# Nanobody replacements against a Planctomycetia universal stress protein

The target was a universal stress protein from Planctomycetia.

Target sequence: MSLFTGKALVVPWDFSEMSQASLQKAIDCVDDPSLIRVVHVATLPPAGEPGVLWGTVTEDSIAEHCQESFAKYCQGKPGYDRVTFTTLFGDPGSQITEYAENENAELIIISSHGHTGLAHLFIGSVAERVVRLAHCPVLVLRS

Starting nanobody, numbered sequentially along the chain: EVQLVESGGGLVQAGGSLRLSCVASGIIFDPFYMAWYRQPPGNERDWVATIADDKTEYADSVKGRFTVSRDNAKNTLYLQMNSLEPEDTATYYCWDYILDIWGQGTLVTVSS

Predicted structure:
Amino acid sequence: MSLFTGKALVVPWDFSEMSQASLQKAIDCVDDPSLIRVVHVATLPPAGEPGVLWGTVTEDSIAEHCQESFAKYCQGKPGYDRVTFTTLFGDPGSQITEYAENENAELIIISSHGHTGLAHLFIGSVAERVVRLAHCPVLVLRS
Amino acid sequence: EVQLVESGGGLVQAGGSLRLSCVASGIIFDPFYMAWYRQPPGNERDWVATIADDKTEYADSVKGRFTVSRDNAKNTLYLQMNSLEPEDTATYYCWDYILDIWGQGTLVTVSS
Repeated sequence: MSLFTGKALVVPWDFSEMSQASLQKAIDCVDDPSLIRVVHVATLPPAGEPGVLWGTVTEDSIAEHCQESFAKYCQGKPGYDRVTFTTLFGDPGSQITEYAENENAELIIISSHGHTGLAHLFIGSVAERVVRLAHCPVLVLRS
Repeated sequence: EVQLVESGGGLVQAGGSLRLSCVASGIIFDPFYMAWYRQPPGNERDWVATIADDKTEYADSVKGRFTVSRDNAKNTLYLQMNSLEPEDTATYYCWDYILDIWGQGTLVTVSS
């Protein structure tokens, strides 16, 4: 496929099978996987959660684990070793779209949902918000 | 998709022991930030223990009596509960922070 002009391609990631399919689609669509920016938006638990209060669960430890889990997922998969992975914190819709804008992305590839439930008739809330907020094209993959 | 299923609950006399299991299925993700919570009858859900990477933390009320552990080869989180007291009666839930998913719970009843 030759839809893009050599600028970044953003792939939101939530460790679901649907986000895995989105990444594979991005890999299939580019000649140079180093253009692919995989982004995961995490949150801290509420400040009252004891693991957070005691320093066991921090932004740094979450980001490190997410990176390690993503790296394990990528082992042995052609092209996957050249994508980049970034963990952001906050609201997924706004974090994804702001990240794509800052990276001058020409496309966001996102799954319609993070799961398979009643989703065949609905777009998930993160994908809906990304479609509304993005300043670049958004490709929504249905399961 | 990942599902969490708790088991091992039941009726036990005070001073007894139980071992709860939480089996993660549909694994594509290696869980490492998991916790046990409990909900006593008629009360709110309370934190019990967390395992994060190779570190563990416990609520003061269970420290020294409960031990959380994980067997990654079996995708299973454990809660070993010793010296049980009637106040430990609750439905026990496991939770995966990264995926923000909960199990369905397993009931523990501690009789005097």

Nothing here was measured: the structures were computed, and each replacement's effect was inferred from the predicted interface.

## CDR1 and CDR3 along the target helix

The first step combined D30S in CDR1 with Y97F in CDR3. The nanobody's D30 had a salt bridge to target K72 and a backbone hydrogen bond to target H65, while its Y97 lay against target P45. Predicted affinity stayed about level, and the pair was not kept. S30 only grazed the helix, and F97 touched target P45 and V57.

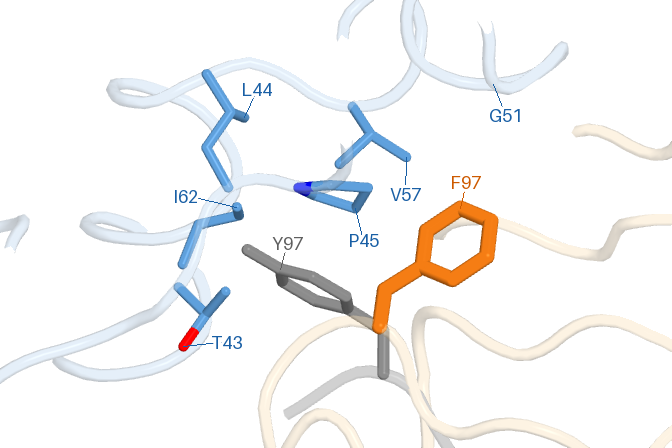
Y97F near target P45, V57 and I62, with the old side chain gray, the new one orange and target residues blue. In every panel, a dashed line is a polar contact in that particular model; a bond that most other predictions lack is treated as absent in the text.

The next step tried D30S alone, removing the same acidic partner of target K72. It scored about even with the starting design, which remained the best design so far. S30 had no stable contact, so the salt bridge probably contributed little, as is common for exposed charge pairs.

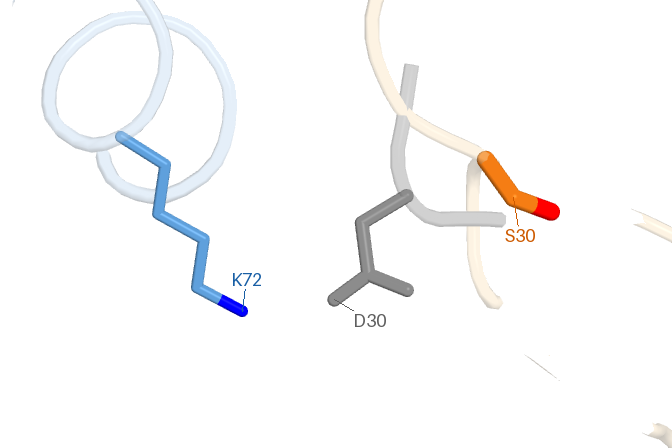
D30S beside target K72.

F32N replaced a CDR1 ring that rested on target H65. The calculation was indifferent, and F32 stayed. Asparagine still reached H65, suggesting that this contact did not need an aromatic ring.

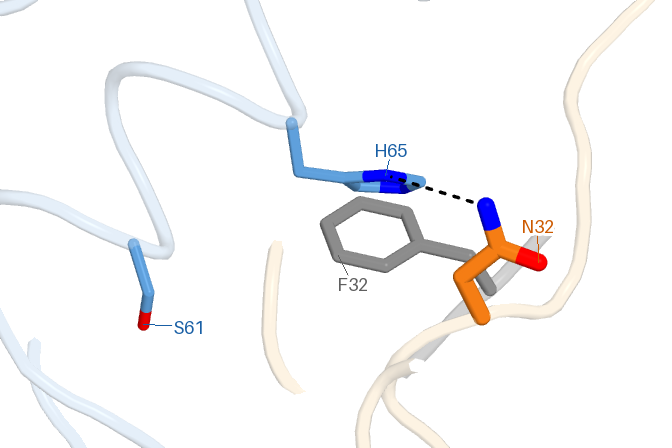
F32N with target S61 and H65.

I28L and F29I came together. I28 had touched target Y73, and F29 had lain against target F15, H65 and S69. The pair was predicted to boost binding and became the best design so far. L28 added target Q20 and a backbone-to-backbone hydrogen bond with F15, while I29 retained the old contacts and reached C66. The aliphatic pair may have fitted better between the target's F15 loop and helix, though neither replacement was tested alone.

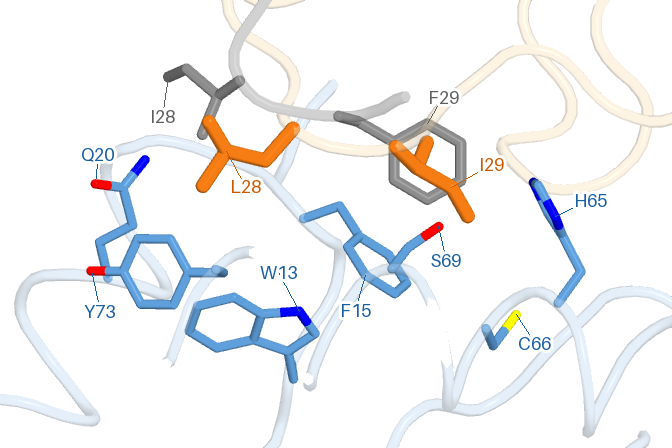
I28L and F29I among target F15, Q20, H65, C66, S69 and Y73.

## The target loop from T43 to V57

The following step paired E57Y in CDR2 with Y97R. E57 had touched target W54, and Y97 had lain on target P45 and I62. Predicted affinity rose sharply, and both replacements were carried forward.

The nanobody shifted. Y57 settled on target V52 and L53, while R97 kept the tyrosine's contacts and hydrogen-bonded to the backbone of target T43. The nanobody's Y33 gained a hydrogen bond to target E49, and both Y33 and F32 reached target I62. The bond from L28 to target F15 and the D30 salt bridge were lost. A ring plausibly suited the nonpolar loop better than glutamate, and arginine can pack with its stem while donating hydrogen bonds from its tip. The credit could not be divided between them.

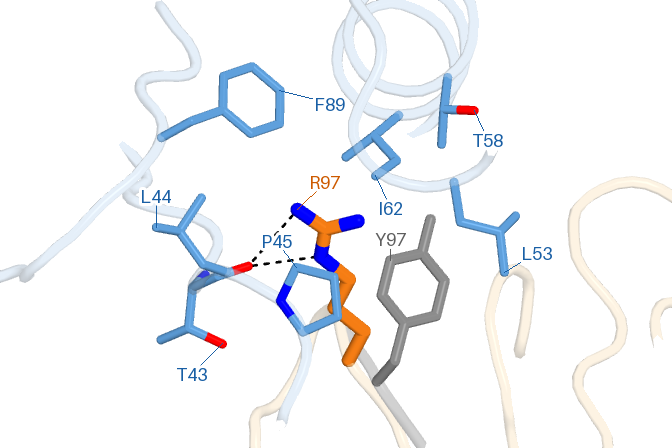
Y97R with target T43, P45, L53 and I62.

## CDR1 between the loop and the helix

P31L replaced a proline that had no lasting contact with the target. It was strongly disfavored by the calculation and dropped. Leucine made no stable contact either, but D30 lost its backbone bond to target H65, and F32 left target S61 and I62. Proline restricts the backbone, so it probably held its neighbors in position.

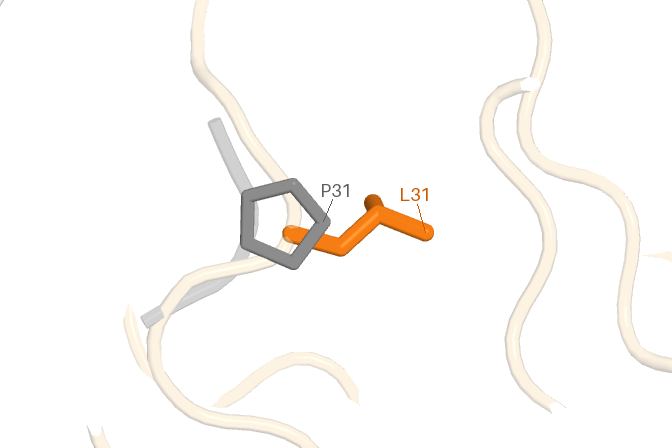
P31L, with no target residue close enough to be drawn.

L28F and Y33R made up the next step. L28 had touched target F15 and Q20, while Y33 had hydrogen-bonded to target E49 and packed against L53, T58 and I62. The variant scored far below the best design so far and was discarded. Its binding mode could not be predicted reliably, so no contacts could explain the result.

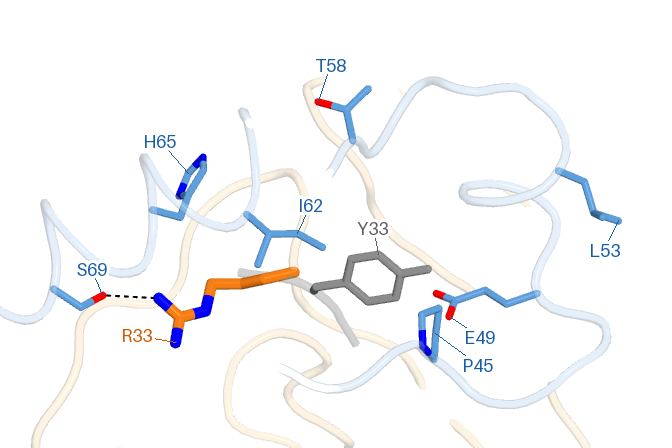
Y33R with target E49, L53, T58 and I62.

L28A and I29T shrank the side chains that lay on target F15 and Q20, and on target F15, H65 and S69, respectively. Predicted affinity hardly moved, and L28 and I29 were retained. Both smaller residues still touched target F15, and the D30 salt bridge returned. This edge of the interface apparently needed little bulk.

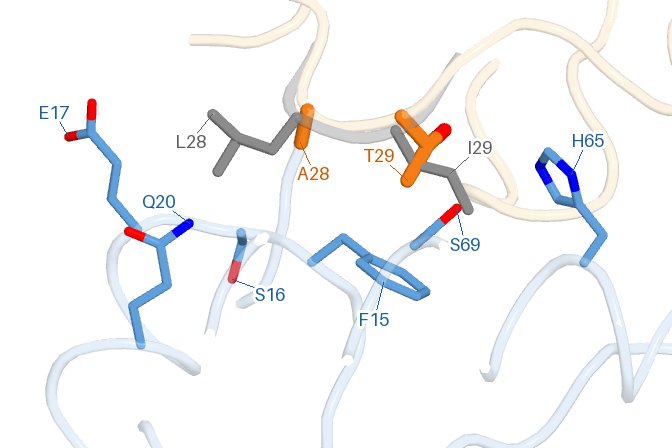
L28A and I29T near target F15, Q20, H65 and S69.

Y33R appeared again, now with L99W in CDR3. Y33 had bridged target E49 and the patch around I62, and L99 had touched target H115. Predicted affinity fell steeply, and the pair was set aside. Again the placement was too uncertain to interpret. The shared Y33R was the natural suspect, despite a charge complementary to target E49, but it was never tested alone.

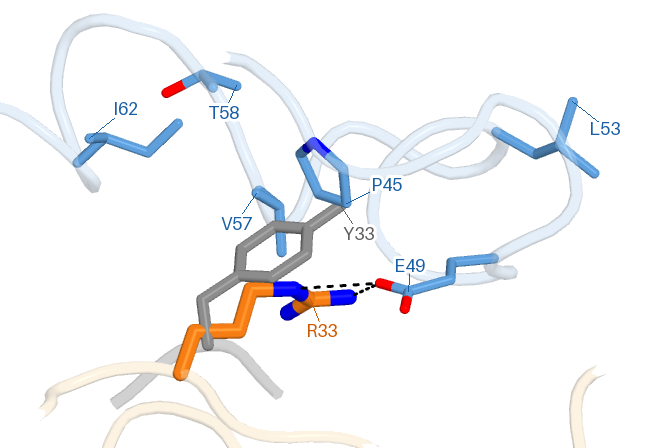
Y33R near target P45, E49, L53 and I62.

## CDR2 and the center of the interface

Y57R and I101G replaced the ring on target V52 and L53 and a CDR3 side chain on target H115. Together they were predicted to diminish binding greatly, and neither was kept. R57 merely brushed target W54, G101 had no stable contact, and the nanobody's L99 also left H115. Lost nonpolar packing at either site could have been responsible.

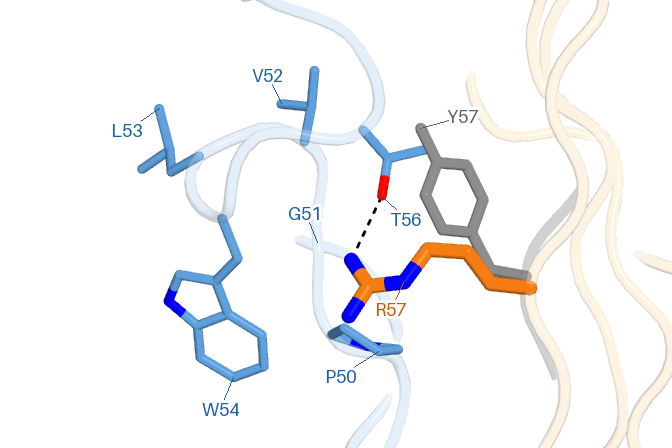
Y57R beside target V52, L53 and W54.

A52S added a hydroxyl to a CDR2 residue with no persistent target contact. It was favored by the calculation and joined the best design so far. S52 made only glancing contact with target T58. A small polar group may have suited that spot, but the contacts did not explain the gain.

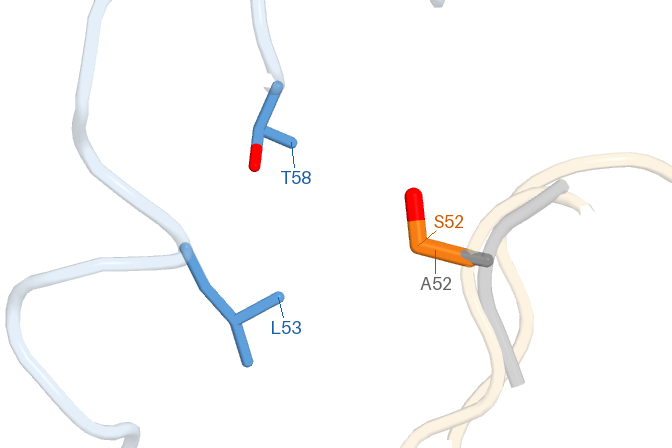
A52S near target L53 and T58.

Y33W enlarged the ring that bonded to target E49 and packed on L53, T58 and I62. Predicted affinity dropped a long way, so tyrosine stayed. The nanobody moved, and W33 lay on target V57 and H65 instead. Neither W33 nor the framework's Y37 bonded to target E49, and F32 lost target S61 and I62. Tryptophan was probably too bulky, and it lacked tyrosine's hydroxyl.

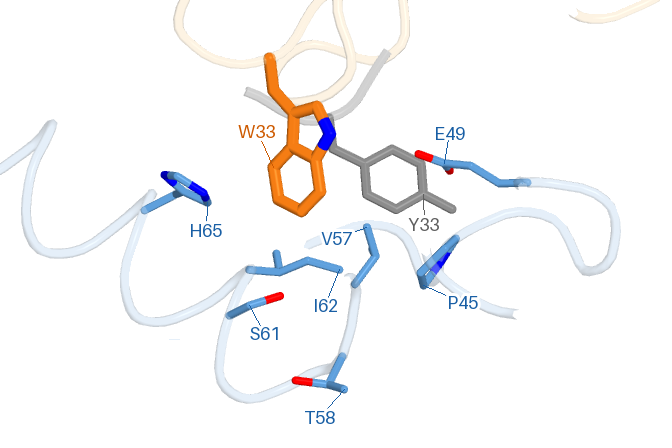
Y33W with target E49, V57, T58, I62 and H65.

Y57M exchanged the ring on target V52 and L53 for a flexible nonpolar chain. It scored below the best design so far and was not adopted. M57 touched target L53 and W54 but lost V52, suggesting that a broad ring covered this patch better.

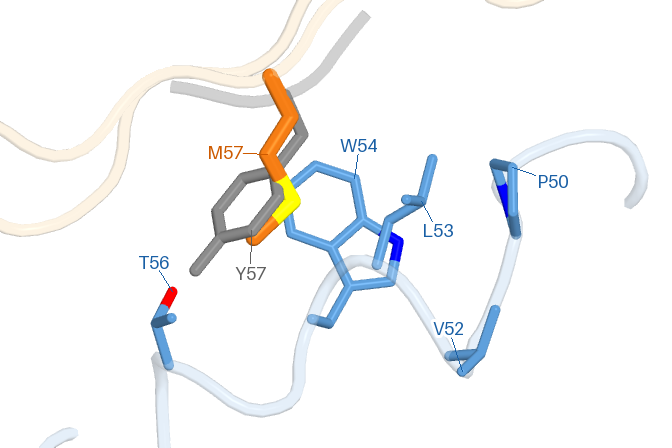
Y57M with target V52, L53 and W54.

## Contacts around target I62 and H65

F32R and R97I were made together. F32 had lain across target S61, I62 and H65, while R97 had bonded to the backbone of target T43 and L53 and packed on P45 and I62. The calculation heavily disfavored the pair, which was dropped. In a shifted pose, R32 bonded to target H65 and formed a salt bridge with E68, and I97 touched target P45 and V57. Y33 lost target E49, T58 and I62. Isoleucine cannot reproduce arginine's side-chain hydrogen bonds, and the new salt bridge apparently did not make up for the combined losses.

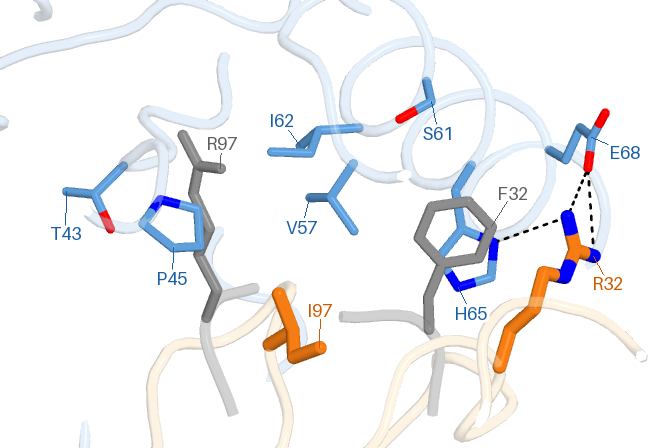
F32R and R97I with target T43, P45, I62, H65 and E68.

Another step joined I29F with Y57K. I29 had nestled against target F15, H65, C66 and S69, and Y57 had covered target V52 and L53. The variant scored far lower and was left behind. As the nanobody shifted, F29 only skimmed target K72, while K57 touched target G51 and L53 and bonded to the V52 backbone. Losing Y57 probably hurt, as it had with methionine, but I29F may have contributed.

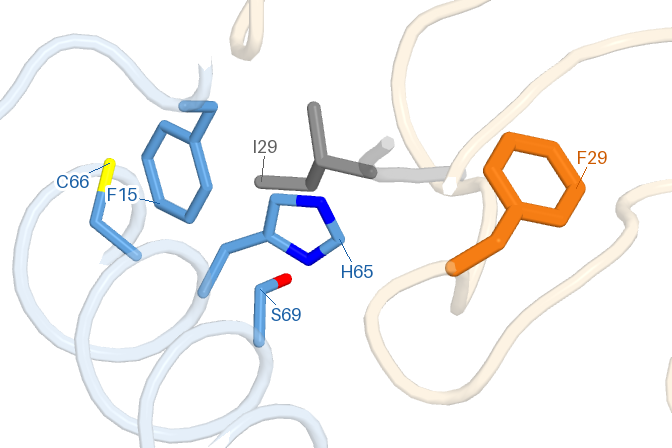
I29F near target F15, H65, C66 and S69.

F32T and A35T replaced the ring on target S61, I62 and H65 and an alanine just within reach of target E49. They were predicted to diminish binding severely and were not kept. No dependable complex emerged, leaving the cause open. F32N had been tolerated earlier, but that was before position 32 reached target I62.

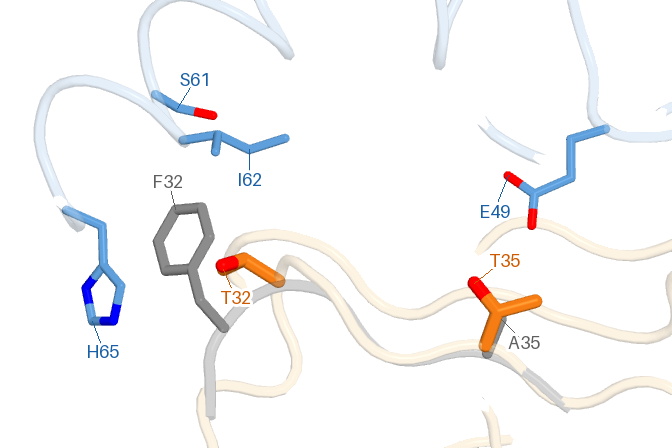
F32T and A35T laid onto the earlier design's pose, with target E49, S61, I62 and H65.

Y33F came with D100P. Y33 had bonded to target E49 and packed on L53, T58 and I62, and D100 had touched target T43. Predicted affinity fell far below that of the best design so far, which stayed unchanged. F33 lay on target V57, S61 and I62, and Y37 also lost its bond to E49. P100 retained target T43 and gained a backbone bond to H115. The missing hydroxyl was a plausible cause, though proline might also have strained CDR3.

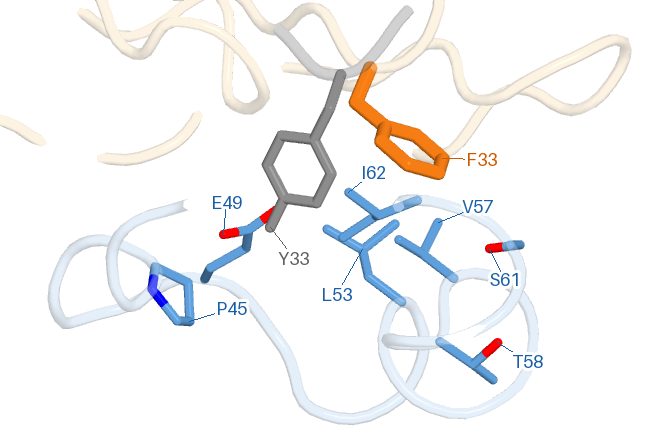
Y33F with target E49, L53, V57, S61 and I62.

## The whole interface

The best design overall carried I28L, F29I, A52S, E57Y and Y97R. It scored far above the starting nanobody, and its interface was predicted with confidence.

Final sequence: EVQLVESGGGLVQAGGSLRLSCVASGILIDPFYMAWYRQPPGNERDWVATISDDKTYYADSVKGRFTVSRDNAKNTLYLQMNSLEPEDTATYYCWDRILDIWGQGTLVTVSS

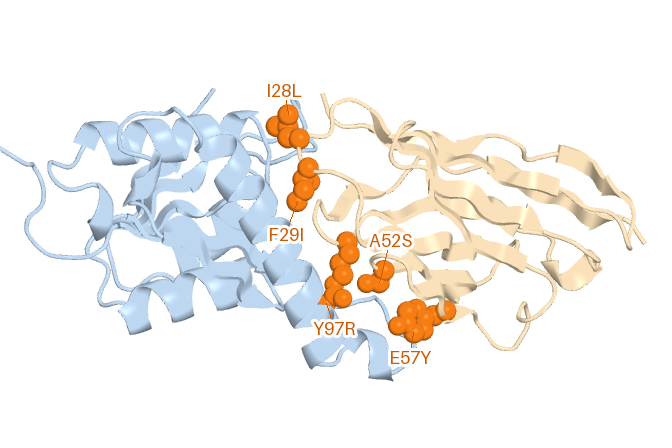
The final complex, with the target pale blue, the nanobody pale orange and side chains that differ from the start shown as orange spheres.

The predictions favored a binder that gripped both the target's loop from T43 to L53 and its helix around I62. Target E49 took hydrogen bonds from the nanobody's Y33, Y37, W47 and T50, and every variant lacking tyrosine at 33 scored far lower. The preferred combination also put an aromatic ring at 57 over target V52 and L53, and arginine at 97, reaching the loop's backbone while packing on target P45 and I62.

In supporting positions, the calculation favored proline at 31, serine at 52 and aliphatic residues at 28 and 29, where smaller side chains were also tolerated. F32 on the helix, and L99 and I101 on target H115, were worth keeping on weaker evidence. The predictions argued against enlarging residue 33, replacing P31 with leucine, or putting a flexible or charged chain at 57, and they showed little reward for salt bridges to target K72 or E68.